Researcher: A lone methionine sits on a strand at this site, near a short helix and a proline-rich loop. The target is a multi-ubiquitin domain-containing protein from Actinomycetes.

Target sequence: MSNTISADQADSRAASAGKPQRSYEIAVNGELSEVQNERMTFDQVVAIAYPVPPGPDTVYTVTFRGAKGRHHEGELAAGESVIVKKKGTAFDVTPTGKS

The starting binder, a nanobody numbered sequentially along its chain: QVQLQESGGGLVQAGGSLRLSCAASERTSSLFAMGWFRQGPGKEREFAAAIDLDIGVTYYADSVKGRFTISRDNDKNTVYLQMNSLKPDDTAVYYCAAARDLSGLGLGSADGYDYWGQGTQVTVSS

Predicted structure:
């Protein structure tokens, strides 16, 4: 169990900032993670999958399914983001593109 | 300039626990990530734990998974490292680090962090 799934951030006070905590359950390469913002960027998804890059100049392909909005599935390109559901959004991250 | 101040280090027997704190001089909302690195005697500095402050995801080195927990206190600009089941091999200077932007370097890479604390010594005796 590399990362414990939590419904709420246990370290945060419920009254902080005056708003309820948001929690979204996503999968990255088949492992569940809990995130506190529905907007997930390319770099954030890659960091979950590969916190330390396998090598310099690694290029990644990121695909998603079960996202919110008009594009429920597809490829997430560098500099882009997707909006995730409370549950069921999944990402696949594959290192590619070294010659 | 972000200034980071660690506290909570000390001497503890093997199997014991310590909680490190790192107070940041700026609100954590201006930071992308905070983390803990450690350097043992004769070793290179290595990643221990980090948290993405935007999405709340936590990251751990394999050597500390299940024993260490990183957390944050939104009201006090403070990040904590709860260290349980401590072993002599956990003896190190523990450094808090912070970044505004990791530029694709990942939260487990020291090169991605712009701000560093002075370090706090943790010594685990048998």
């Amino acid at each position: 169990m590399s990362n414990t799934i939590s419904a709420d951030q246990a370290d945060s006070r419920a009254a902080s900032a005056g708003k309820p905590q948001r929690s979204y359950e996503i999968a990255v390469n088949g492992e569940l993670s809990e995130v506190q913002n529905e907007r997930m960027t390319f770099d954030q998804v890659v960091a979950i999958a590969y916190p330390v890059p396998p090598g310099p100049d690694t290029v990644y392909t990121v695909t998603f399914r079960g996202a919110k909005g008009r594009h429920h599935e597809g490829e997430l390109a560098a500099g882009e983001s997707v909006i995730v559901k409370k549950k069921g959004t999944a990402f696949d991250v594959t290192p590619t593109g070294k010659s | 300039q972000v200034q980071l101040q660690e506290s909570g280090g000390g001497l503890v027997q093997a199997g014991g626990s310590l909680r490190l704190s790192c107070a940041a001089s700026e609100r954590t909302s201006s930071l992308f990530a905070m983390g803990w690195f450690r350097q043992g005697p004769g070793k290179e500095r290595e990643f221990a734990a980090a948290i993405d402050l935007d999405i709340g995801v936590t990251y751990y080195a394999d050597s500390v998974k299940g024993r260490f927990t990183i957390s944050r206190d939104n009201d006090k600009n403070t990040v904590y490292l709860q260290m349980n089941s401590l072993k002599p091999d956990d003896t190190a200077v523990y450094y808090c680090a912070a970044a505004r932007d990791l530029s694709g370097l990942g939260l487990g890479s020291a090169d991605g962090y712009d701000y560093w604390g002075q370090g706090t010594q943790v010594t685990v005796s048998s």

How do they meet?

Modeller: Every structure and binding effect here is computed, with nothing measured. In the binder's CDR2, I55 rests against that methionine, the target's M40, while D54 hydrogen-bonds nearby. Binder V57 lies against the target's I48, and Y59 against A47, I48 and P51. In CDR3, G108 makes a backbone hydrogen bond with the target's P51. Each round tests a swap on the incumbent, the best design so far.

Researcher: Does swapping the binder's I to V at position 55 leave binding unchanged?

Modeller: No, predicted binding drops sharply. I55 nestles among the target's V35, M40 and Q44, and its backbone hydrogen-bonds to Q36. With valine, no reliable pose emerges. It is one carbon smaller and probably fills the patch too poorly.

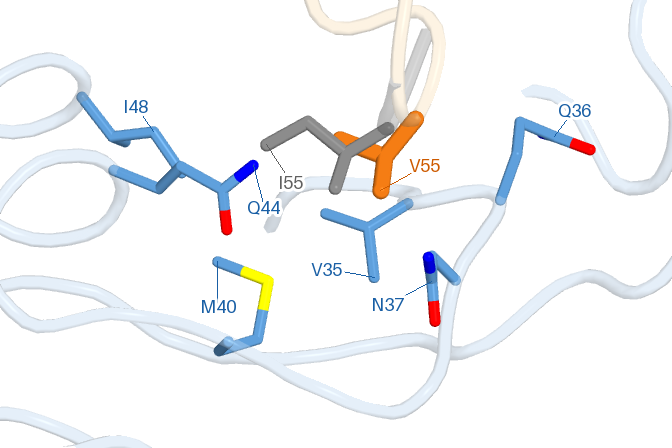
I to V at position 55, laid onto the incumbent's pose near target V35, M40 and Q44, with the old side chain gray, the new one orange and target residues blue. Only one of the repeated predictions is pictured each time, with dashes for its possible hydrogen bonds; the text goes by what most predictions agree on, which may be fewer bonds.

Researcher: Which way does affinity move with D to L at position 54?

Modeller: Steeply downward, in the prediction. D54 hydrogen-bonds to the target's N37 and Q44. Leucine's side chain cannot do that, which may be why the complex no longer settles into a credible arrangement.

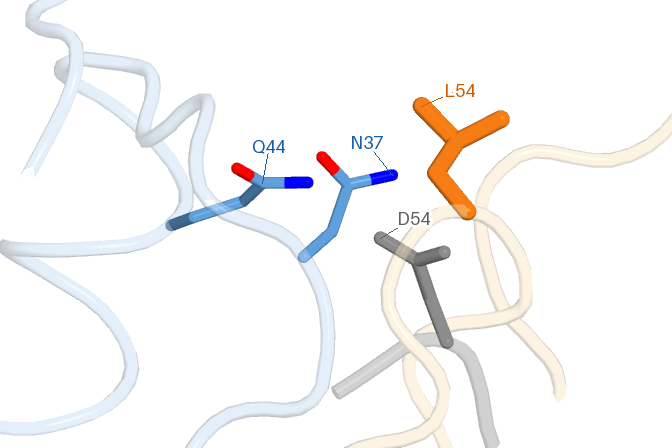
D to L at position 54, with target N37 and Q44.

Researcher: Would G to T at position 56 make a stronger or weaker candidate?

Modeller: Weaker, the prediction suggests. G56 only grazes the target's Q9 and Q36, yet threonine leaves the placement uncertain. Contacts say little here; perhaps this CDR2 turn needs backbone angles that glycine adopts easily.

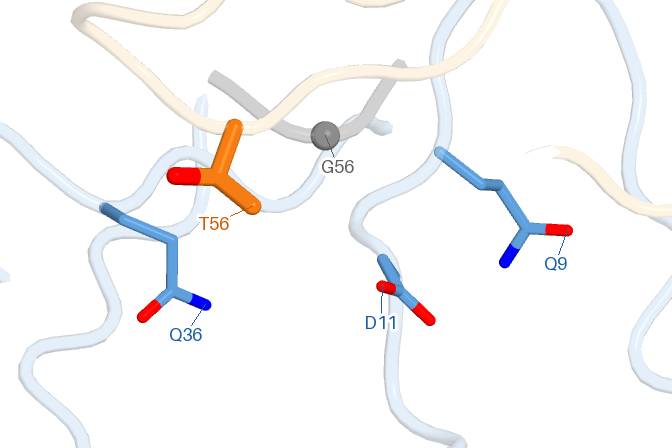
G to T at position 56, with target Q9, D11 and Q36.

Researcher: Does binding survive I to E at position 55 intact?

Modeller: No, it is predicted to weaken greatly, with no dependable pose. Glutamate would put a charge against the target's nonpolar V35 and M40. Together with valine, this suggests the spot needs both enough bulk and a hydrophobic surface.

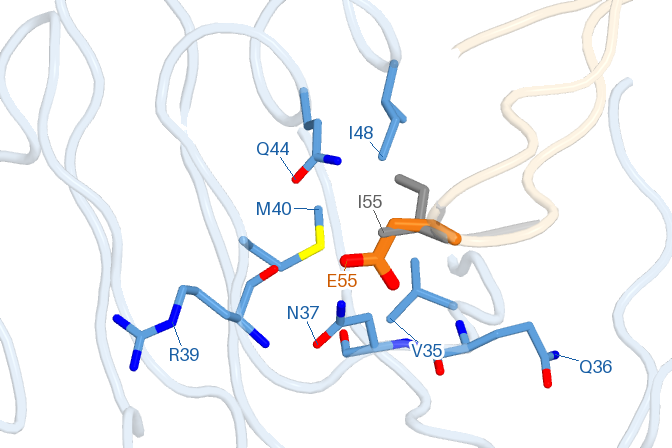
E replacing I at position 55, laid onto the incumbent's pose near target V35, M40 and Q44.

Researcher: Is L to Y at position 102 a gain-of-affinity swap?

Modeller: Yes, predicted affinity improves greatly. L102, in CDR3, has no lasting contact, whereas tyrosine lies against D43 and A47 on the target's helix. The pose shifts, bringing binder F47, Y59 and Y60 against the target's I5, A7 and D8, respectively. The broad ring plausibly covers helix surface that leucine misses, though the new contacts elsewhere may contribute too. This variant becomes the incumbent.

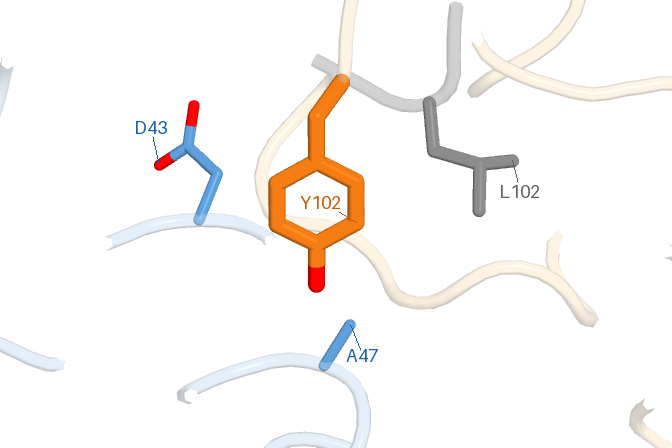
L to Y at position 102, with target D43 and A47.

Researcher: How would you classify binding with G to P at position 108: increased, decreased or unchanged?

Modeller: Greatly decreased, as modelled. In the incumbent, G108 just brushes the target's I5. Proline gains contact with target P51 and V52, but the pose moves, and binder F47, D54 and Y59 lose their packing against I5, N37 and A7, respectively. A stiffer CDR3 seems to buy local contact at the expense of the wider fit.

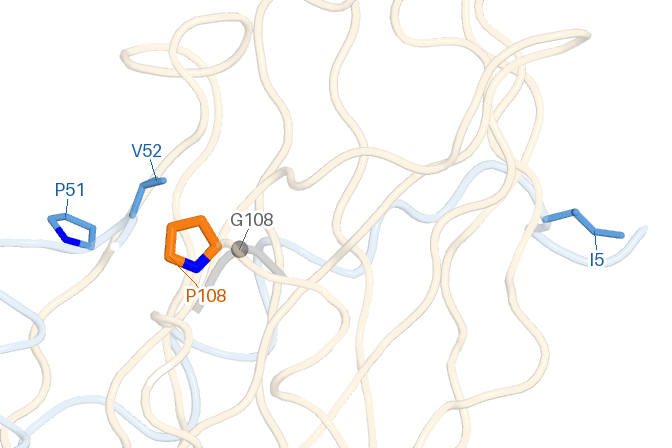
G to P at position 108, with target I5, P51 and V52.

Researcher: Does A to M at position 99 leave binding as it is?

Modeller: No, predicted binding goes up. Neither side chain at this CDR3 position keeps any contact with the target, but F32 in the binder's CDR1 now meets target D43. The effect looks indirect, perhaps through methionine supporting the neighbouring loops. The new incumbent carries both M99 and Y102.

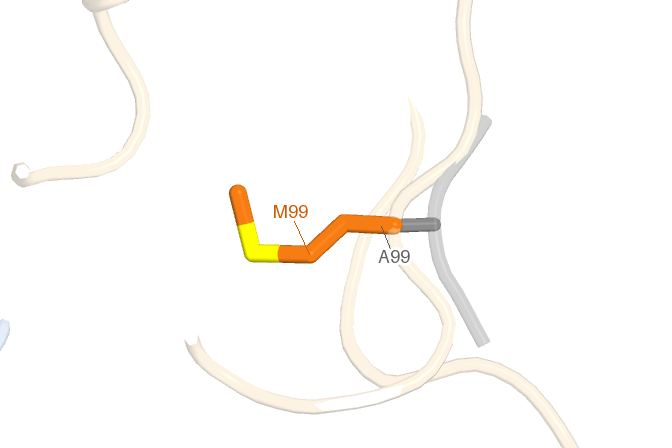
A to M at position 99, with no target residue close enough to be drawn.

Researcher: Where does affinity go with Y to M at position 59?

Modeller: Downward, by the computation. Y59 now spans the target's A7, A47 and P51, while methionine keeps only P51. The salt bridge from binder D75 to target K19 also disappears. Binder F32 gains target A47, and L107 and G108 form backbone hydrogen bonds with P51, but these apparently cannot replace a ring that bridges separate parts of the site.

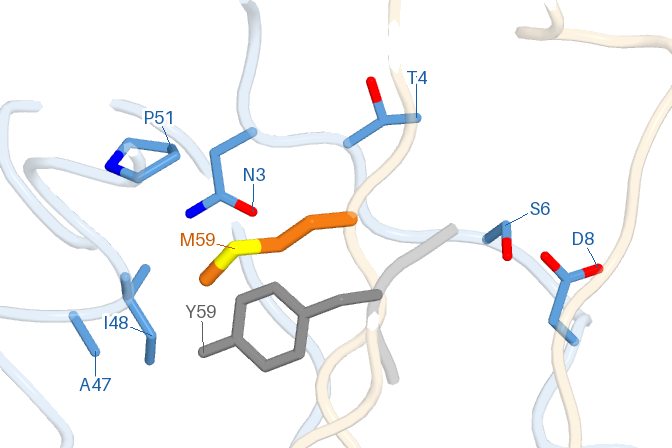
Y to M at position 59, with target residues including A47, I48 and P51.

Researcher: Is the variant with Y to N at position 102 a stronger or weaker candidate?

Modeller: Much weaker, it seems from the prediction. The tyrosine's contacts with target D43 and A47 give way to an unresolved pose. Asparagine is polar and probably too small to cover that face of the helix.

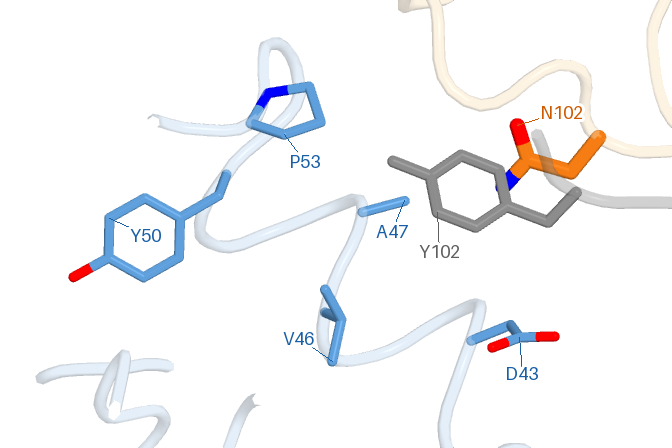
Y to N at position 102, with target D43, V46 and A47.

Researcher: Does binding come through Y to R at position 102 intact?

Modeller: No, modelled binding weakens severely, again without a trustworthy pose. Arginine has length and could in principle pair with the target's D43. But with leucine and asparagine also trailing tyrosine, the likelier requirement is a broad aromatic face over the target's A47.

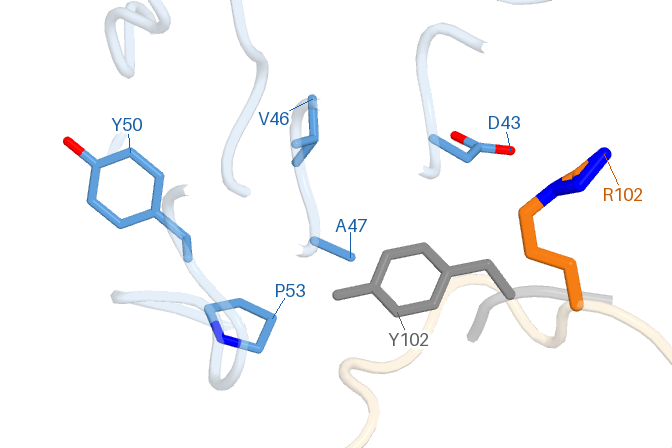
Y to R at position 102, with target D43, A47 and Y50.

Researcher: Does G to E at position 108 bring a gain in affinity?

Modeller: No, it cuts predicted affinity sharply. Glycine's faint contact with target I5 does not explain why the binder now finds no convincing placement. Since proline also fares badly, this position may need glycine's flexibility or its lack of a side chain.

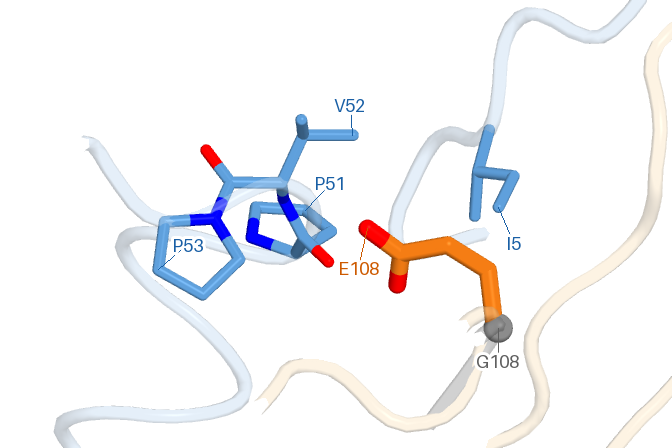
G to E at position 108, laid onto the incumbent's pose near target I5, P51 and V52.

Researcher: With I to L at position 55, is binding increased, decreased or unchanged?

Modeller: Essentially unchanged in the prediction. Leucine keeps the contacts with target V35, M40 and Q44 and the backbone bond to Q36, and adds N37. The salt bridge between binder D75 and target K19 is lost, with no evident net cost. Unlike valine or glutamate, leucine matches isoleucine in both size and nonpolar character, which probably suffices. The incumbent keeps I55.

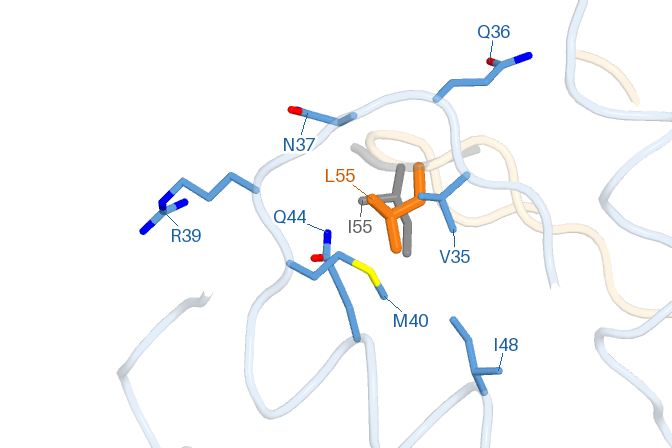
I to L at position 55, with target V35, N37, M40 and Q44.

Researcher: Does F to I at position 32 leave binding unchanged?

Modeller: Yes, predicted binding is about the same. F32 leans on the target's D43 and Q44, whereas isoleucine only skims Q44. Meanwhile binder D52 gains a hydrogen bond to Q44, Y102 gains contact with it, and L107 makes a backbone bond with target P51. These may offset the missing ring. F32 stays in the incumbent.

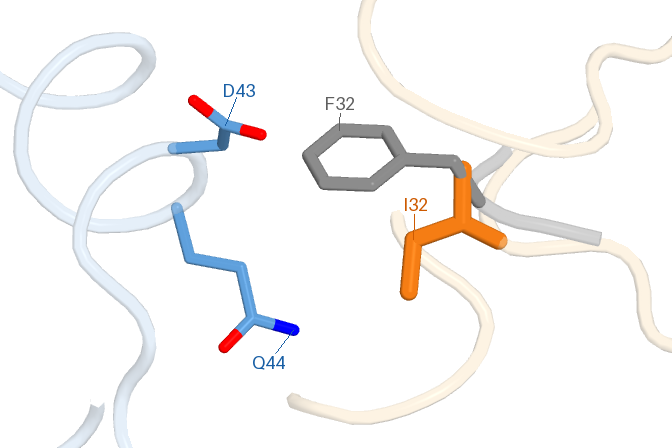
F to I at position 32, with target D43 and Q44.

Researcher: In which direction does F to P at position 32 move affinity?

Modeller: Far downward, as computed. Proline holds no steady contact with the target, the pose shifts, and binder Y102 trades target A47 for Q44. Since isoleucine gets by with little contact, the damage more likely comes from disturbing Y102.

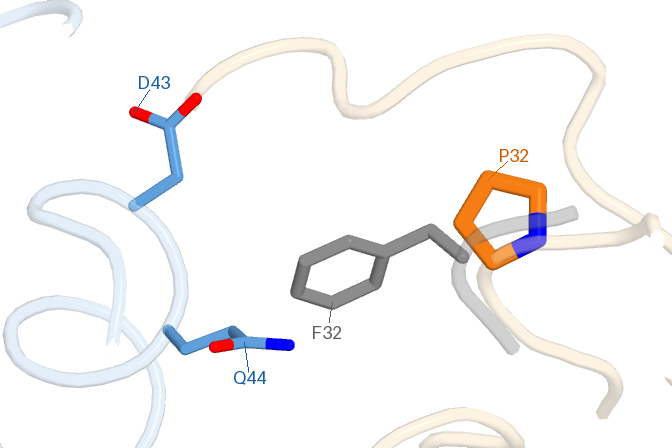
F to P at position 32, with target D43 and Q44.

Researcher: Would F to L at position 32 be a stronger or weaker candidate?

Modeller: Much weaker, the modelling suggests. Leucine loses touch with target D43 and Q44, and binder Y102 again comes off target A47. That loss is shared with proline and absent with isoleucine, so position 32 may help seat the tyrosine. The contacts do not reveal why leucine and isoleucine differ so much.

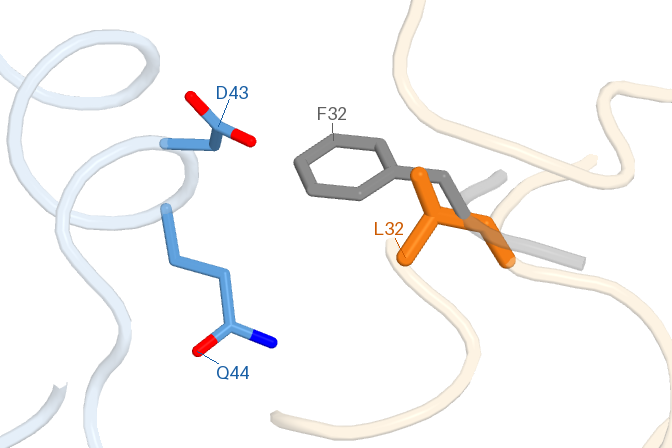
F to L at position 32, with target D43 and Q44.

Researcher: Does binding survive Y to E at position 59?

Modeller: No, it is expected to weaken drastically, and no firm pose remains. Glutamate brings a charge to the target's nonpolar A7, A47 and P51. Methionine's milder decline fits the inference that this surface prefers a hydrophobic partner, ideally a broad one.

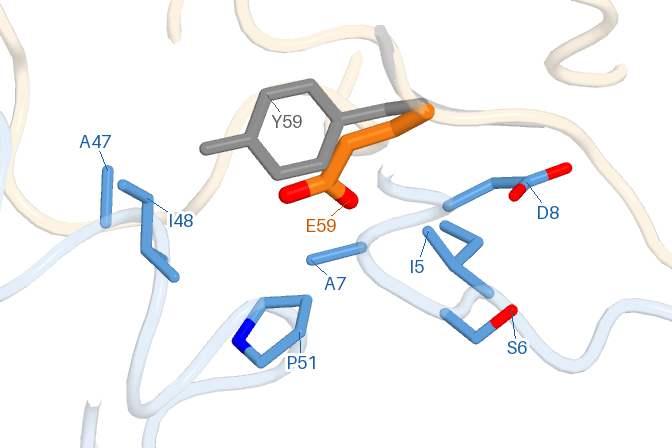
Y to E at position 59, laid onto the incumbent's pose near target A7, A47 and P51.

Researcher: Which design comes out best overall?

Modeller: The one with L to Y at position 102 and A to M at position 99. Its predicted binding is far better than the starting design's, and its modelled interface is confident.

Final sequence: QVQLQESGGGLVQAGGSLRLSCAASERTSSLFAMGWFRQGPGKEREFAAAIDLDIGVTYYADSVKGRFTISRDNDKNTVYLQMNSLKPDDTAVYYCAAMRDYSGLGLGSADGYDYWGQGTQVTVSS

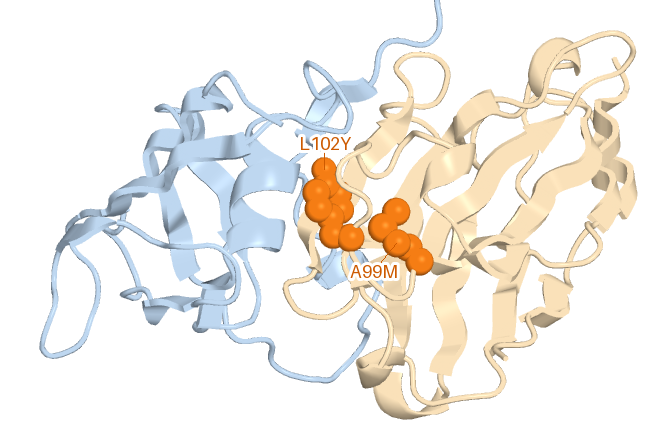
The whole final complex, with the target pale blue, the binder pale orange and the side chains that differ from the start as orange spheres.

Researcher: What does this target want from a binder?

Modeller: The predictions favor a CDR2 that combines polar and nonpolar contacts. That means aspartate at 54 for the target's N37 and Q44, isoleucine or leucine at 55 against V35 and M40, and tyrosine at 59 across A7, A47 and P51. In CDR3 they favor tyrosine at 102 over the target's D43 and A47, with methionine at 99 and phenylalanine or isoleucine at 32 probably in support. Binder framework residues F47, Y60, D62 and K65 extend the interface along the target's N-terminal stretch, though no round tests them.

The predictions argue against charge at 55, 59 or 102, smaller side chains at those positions, leucine at 54, and proline or leucine at 32. They also favor keeping the glycines at 56 and 108, however little those touch the target.